The target is an Lrp/AsnC family transcriptional regulator from Eubacteriales. The site at which a nanobody is modelled against it comprises a helical face, a neighbouring strand and the loop between them.

Target sequence: MEIRKEILDILTKDAKIANRHIAAMLGIEEAKVAEEIKAMEDEGIILRYSAVLNTEVMGDLAPAEAFIELKVSPERDFGYNDIARRVYKFPEVTAVYLNSGRCDLIVKVEAKTMKAISQFVWEKLSVLEGVTSTETLFIMRKYKENGEILVEDEKEERLVVTP

Starting nanobody sequence: EVQLVESGGGLVQAGGSLRLFCAASGFTVSEAFMAWLRQAPGKRREWVAMIFPLGMTNYADSVKDRFTISRDNAKNTVSLQMNSLKPEDTAIYFCAAAVEDPYITALFHQHWGQGTQVTVSS

Residues are numbered sequentially along each chain, without an antibody numbering scheme. The target helix presents K115, S118, Q119, W122 and E123, and the strand includes T134 to F138. In the starting design, nanobody residues from the framework and all three CDRs gather around target W122, while CDR3 runs along the strand. All structures and outcomes here come from computation, and none has been measured. Each design is made from and compared with the parent, the best sequence up to that point.

Design 1 carries two CDR3 mutations, F to V at position 108 and Q to Y at position 110. In the parent, F108 lies against target F138 and pairs its backbone with target T136, while Q110 rests on target W122 and hydrogen-bonds to S126 and T134. Predicted binding is greatly reduced, and the model finds no reliable pose. Lost aromatic packing and a bulky ring in a polar network are both plausible causes, but their effects cannot be separated.

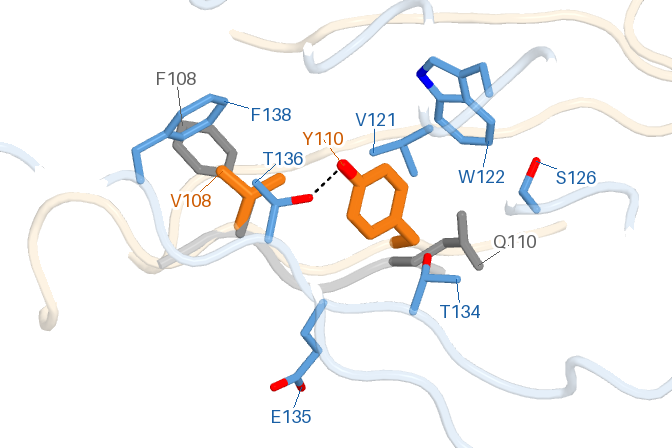
Q to Y at position 110 and F to V at position 108 near target W122, T134 and F138, with old side chains in gray, new ones in orange and target residues in blue. These views use one predicted model apiece and draw its polar contacts as dashes; some don't hold up in repeat predictions, and the text doesn't count them.

Design 2 combines F to R at position 33, in CDR1, with H to G at position 109, in CDR3. The parent's F33 contacts target S118, and its H109 hydrogen-bonds to target E135. By the model, this variant is much less likely to bind. Its placement is uncertain, but arginine may put a charge where packing is needed, and glycine may loosen CDR3 as well as remove a hydrogen bond.

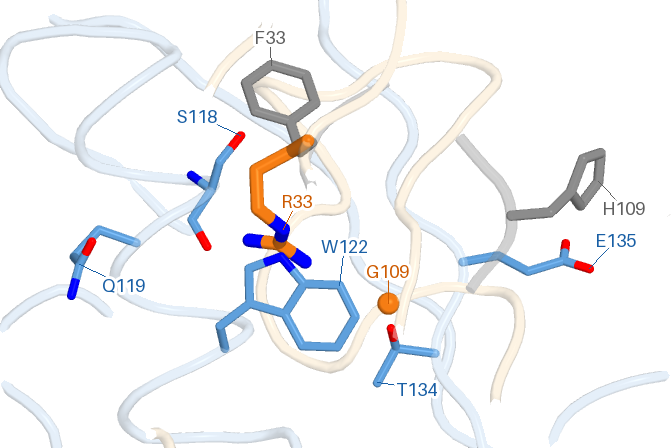
F to R at position 33 and H to G at position 109, overlaid on the parent's pose near target S118 and E135.

Design 3 has a single mutation, H to Y at position 109, replacing the hydrogen-bond partner of target E135. Predicted binding is sharply reduced, and no well-defined complex emerges. An aromatic ring alone therefore seems insufficient here. Histidine's smaller size and ring nitrogens probably suit the nearby carboxylate better than tyrosine's more distant hydroxyl.

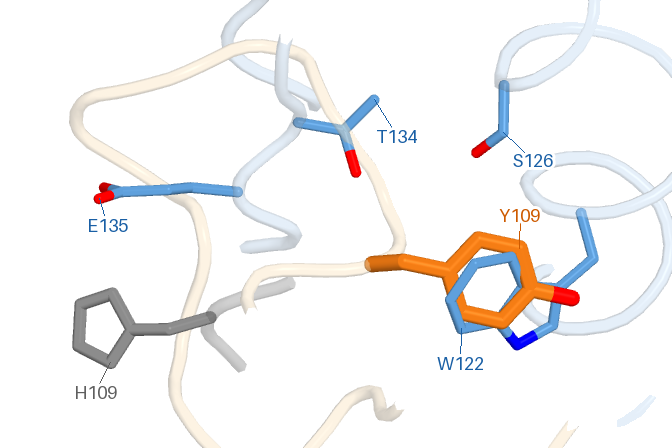
H to Y at position 109, overlaid on the parent's pose near target T134 and E135.

Design 4 pairs F to I at position 52, in CDR2, with H to Y at position 109. The original residues contact target K115 and E135, respectively. The model rates the variant far less likely to bind and cannot place it with confidence. Because the mutation at position 109 does this by itself, little can be learned about isoleucine at position 52.

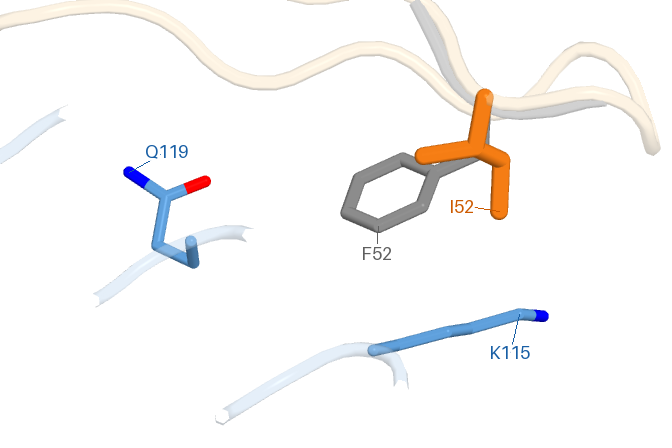
F to I at position 52, overlaid on the parent's pose near target K115 and Q119.

In design 5, CDR3 receives A to Y at position 97 and Q to V at position 110. The parent's A97 only grazes target W122, whereas Q110 lies against that ring and hydrogen-bonds to the adjacent loop and strand. There is a large reduction in predicted binding, with no dependable structure. Valine cannot supply glutamine's side-chain hydrogen bonds, and tyrosine may crowd its surroundings, so either could be responsible.

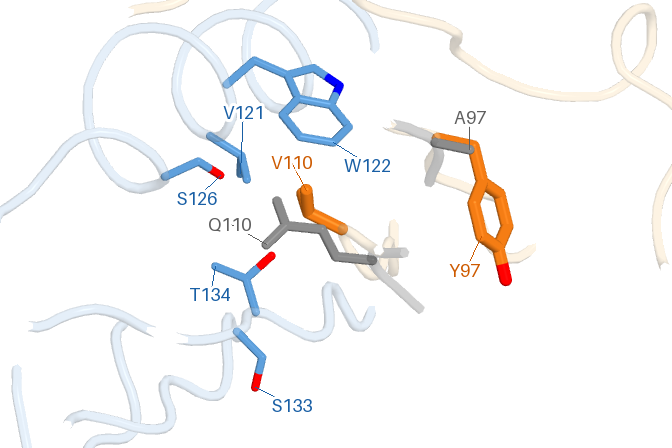
Q to V at position 110 and A to Y at position 97, overlaid on the parent's pose near target W122, S126 and T134.

Design 6 introduces N to D at position 58, a CDR2 residue that hydrogen-bonds to target Q119. Predicted binding is greatly reduced, leaving the pose unresolved. Aspartate has nearly the same shape as asparagine, which suggests that the added charge or the missing amide donor is poorly tolerated in this parent.

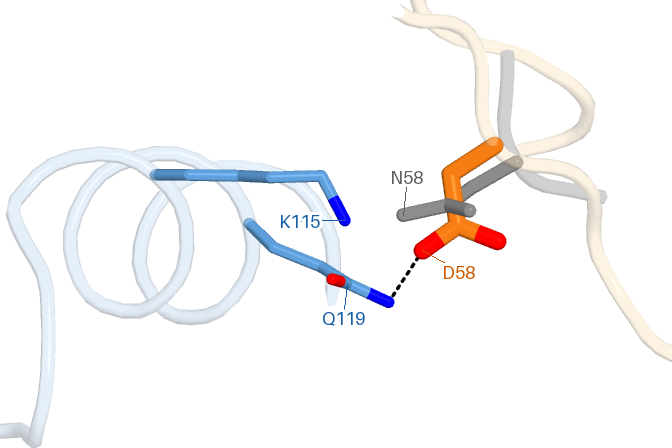
N to D at position 58, with target K115 and Q119.

Design 7 changes neighbouring CDR3 residues, A to I at position 96 and A to R at position 97. The first alanine sits against target W122, and the second scarcely reaches it. This design is much less likely to bind, by the model, which settles on no clear arrangement. There may be too little room near the tryptophan for one or both larger side chains.

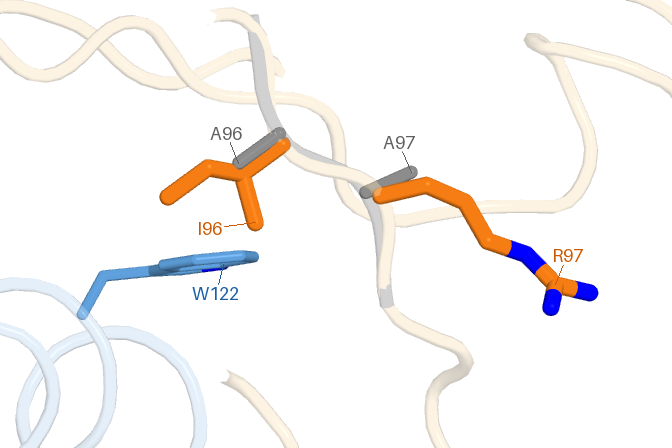
A to I at position 96 and A to R at position 97, overlaid on the parent's pose near target W122.

Design 8, still built on the starting sequence, carries M to E at position 56 in CDR2. The methionine makes only marginal contact with target K115. Predicted binding is greatly improved. The new glutamate forms a salt bridge with that lysine, so the gain probably comes from giving its positive charge a complementary partner. This design becomes the parent.

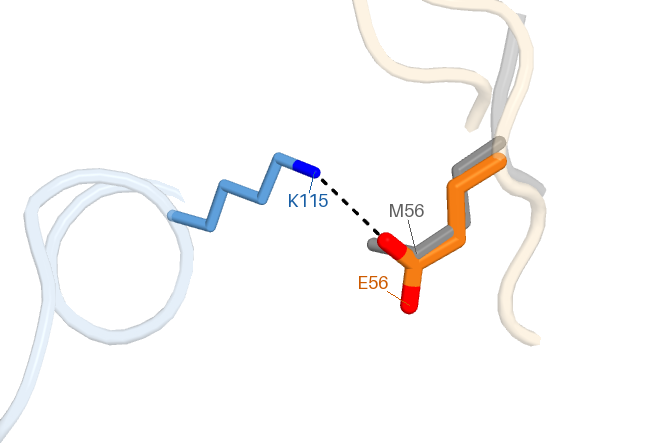
M to E at position 56, with target K115.

Design 9 combines F to L at position 33 with N to D at position 58. In the current parent, F33 rests on target S118, and N58 just brushes target Q119. Predicted binding is reduced. Nanobody L33 now contacts target W122, D58 hydrogen-bonds to target Q119, and E56 gains packing against target K115. These contacts do not explain the decline, although the earlier result for aspartate alone makes it a suspect. Neither mutation is kept.

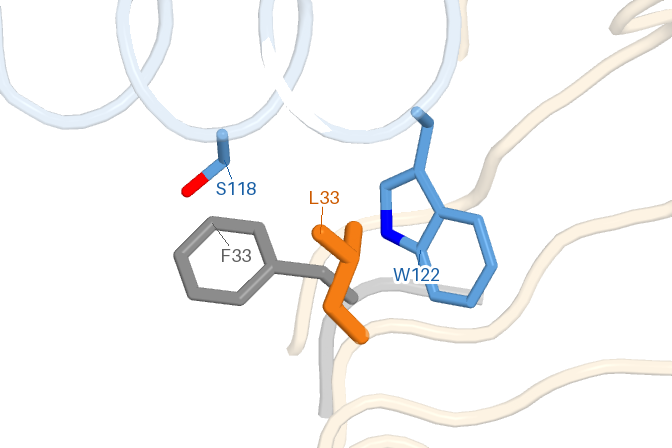
F to L at position 33, with target S118 and W122.

Design 10 has F to G at position 52 and A to R at position 106. The parent's F52 lies against target K115, while A106 in CDR3 touches target M140 and shares a backbone hydrogen bond with target F138. Binding becomes far less likely in the model, and no trustworthy pose is obtained. Removing the ring beside the lysine or placing a long, charged side chain by a hydrophobic patch could each account for this.

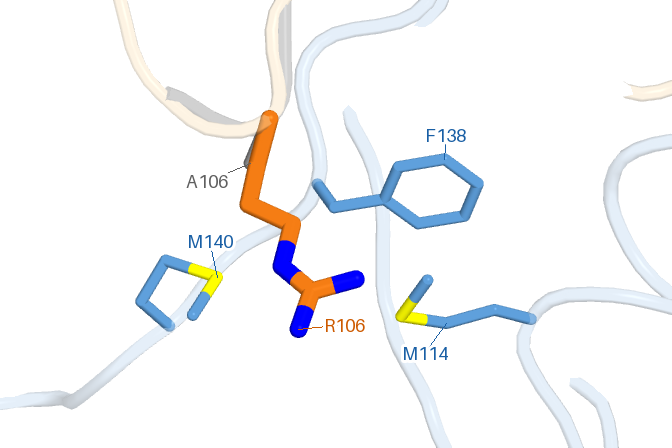
A to R at position 106, with target M114, F138 and M140.

Design 11 introduces F to Y at position 33 and T to P at position 105. The phenylalanine contacts target S118, and the CDR3 threonine has no persistent target contact. Predicted binding is improved, and both mutations are carried forward. Tyrosine keeps the S118 contact, and proline likewise has no steady partner, so the contacts offer no clear explanation. Proline might stiffen the loop, or the added hydroxyl might suit the polar helix surface.

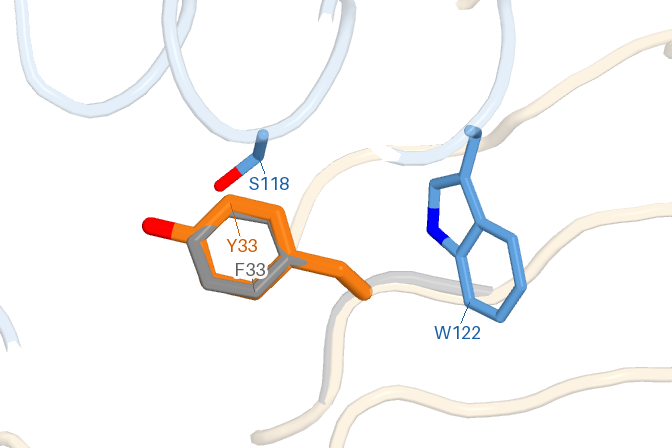
F to Y at position 33, with target S118 and W122.

Design 12 carries E to Y at position 56, where the parent forms a salt bridge with target K115. By the model, it is less likely to bind. Tyrosine packs against the lysine but cannot balance its charge, supporting the inference that charge pairing matters more here than contact alone. Glutamate is retained.

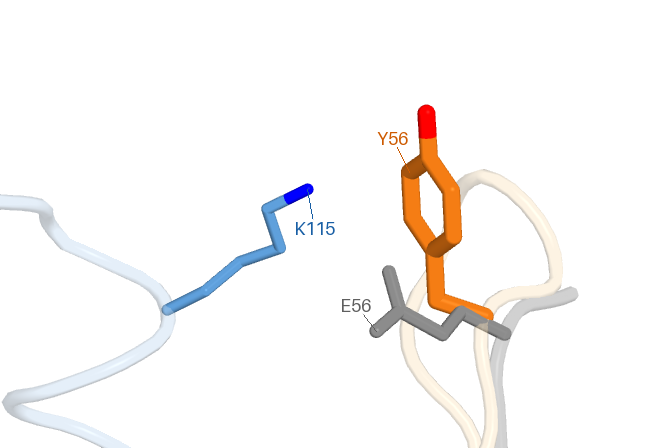
E to Y at position 56, with target K115.

In design 13, the mutation is A to G at position 106, whose alanine touches target M140 and pairs with the backbone of target F138. Predicted binding is essentially unchanged, and the parent stays. Glycine preserves the backbone hydrogen bond but loses the M140 contact, suggesting that the methyl group contributes little.

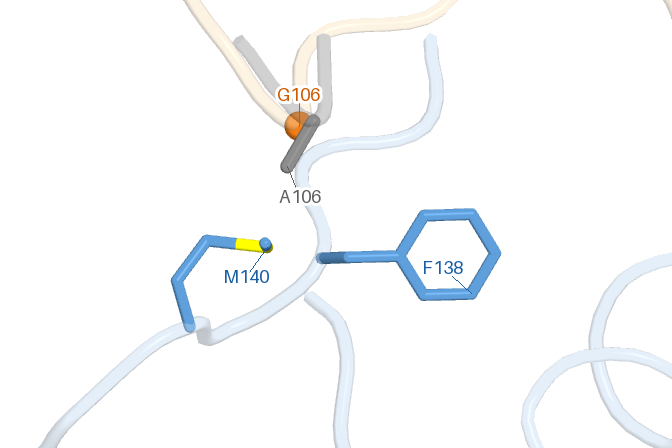
A to G at position 106, with target F138 and M140.

Design 14 joins L to D at position 54, in CDR2, with F to Y at position 108. The leucine has no consistent target contact, while the phenylalanine meets target F138 and the backbone of T136. The model finds this variant more likely to bind, and it becomes the parent. Nanobody D54 adds a salt bridge to target K115, and Y108 preserves the ring packing and backbone pairing. The new charge pair is the more evident explanation, but neither mutation is tested alone.

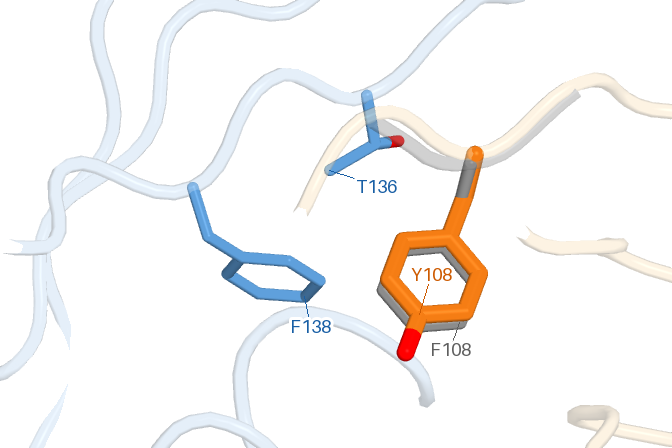
F to Y at position 108, with target T136 and F138.

Design 15 contains A to F at position 35, in CDR1, and Q to T at position 110. Both original residues contact target W122, and the glutamine also hydrogen-bonds to target S126 and T134. Predicted binding is reduced, so the parent is kept. Both new residues still touch W122, and threonine hydrogen-bonds to T134, but the S126 bond and the backbone-to-backbone pairing with T134 are gone. Nanobody A98 gains contact with target W122, while M50 loses its packing against target S118 and W122, as N58 does against target Q119. The larger ring may displace its neighbours, and threonine may be too short to reach the target loop.

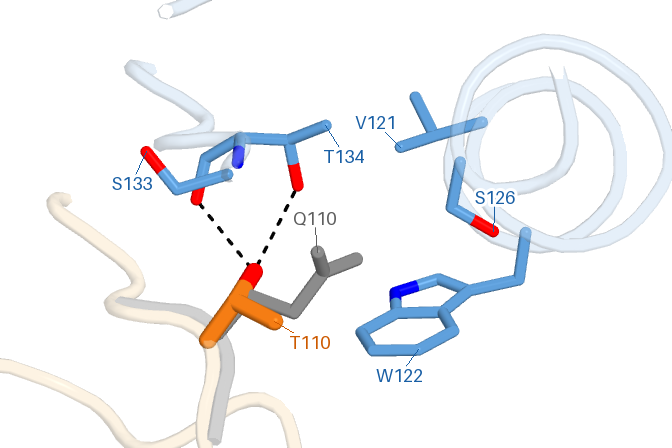
Q to T at position 110, with target W122, S126 and T134.

Design 16 combines A to M at position 35 with A to P at position 97. In the parent, A35 sits against target W122, and A97 touches it only lightly. Predicted binding is strongly reduced, with no convincing pose. Methionine could crowd the tryptophan, and proline could distort the backbone at the base of CDR3.

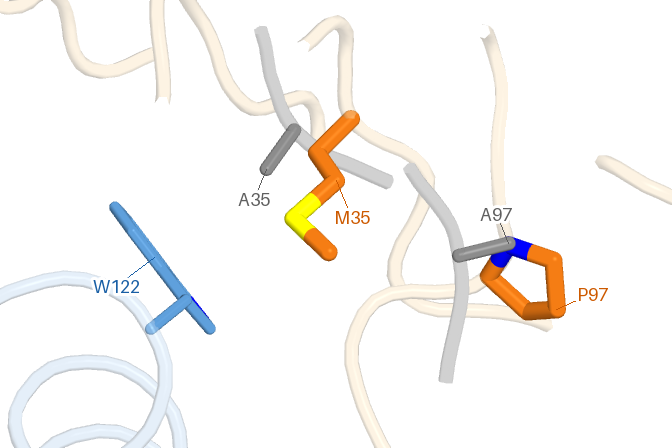
A to M at position 35 and A to P at position 97, with target W122.

The best design overall is design 14, whose predicted binding is greatly improved over the start and whose interface is modelled with confidence. It carries F to Y at position 33, L to D at position 54, M to E at position 56, T to P at position 105 and F to Y at position 108.

Final nanobody sequence: EVQLVESGGGLVQAGGSLRLFCAASGFTVSEAYMAWLRQAPGKRREWVAMIFPDGETNYADSVKDRFTISRDNAKNTVSLQMNSLKPEDTAIYFCAAAVEDPYIPALYHQHWGQGTQVTVSS

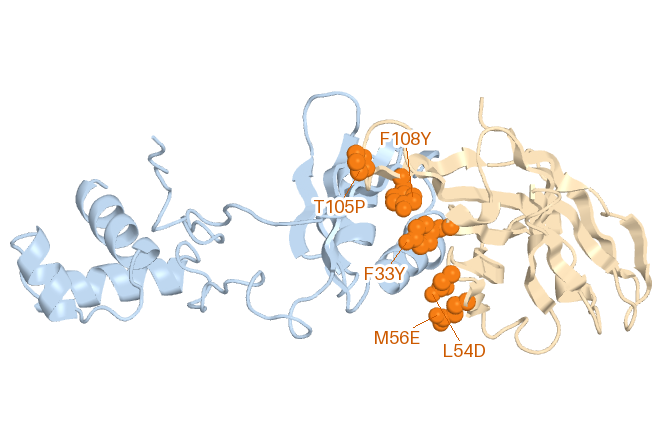
The final complex, with the target in pale blue, the nanobody in pale orange and side chains that differ from the start as orange spheres.

Taken together, the predictions favor a binder that surrounds target W122, pairs with the target strand and offers negative charge to target K115. Around the tryptophan, nanobody L37, W47, M50 and W112 provide hydrophobic packing, with small alanines at positions 35, 96 and 97. Every design that enlarges these alanines fares worse, although each has more than one mutation. Near the lysine, glutamate at position 56 is the best-supported gain, and the favored arrangement also has aspartate at 54 and phenylalanine at 52. An aromatic residue at 33 and a neutral asparagine at 58 meet target S118 and Q119.

Along the strand, the predictions favor backbone hydrogen bonds from nanobody positions 106, 108 and 110, with alanine or glycine at 106, an aromatic ring at 108, histidine at 109 and glutamine at 110. Proline is accommodated just before this segment, at 105. The clearest substitutions to avoid are tyrosine at 109, aspartate at 58 and tyrosine in place of glutamate at 56, since each reduces predicted binding on its own. The paired mutations also argue, less directly, against replacing nanobody Q110 or crowding target W122.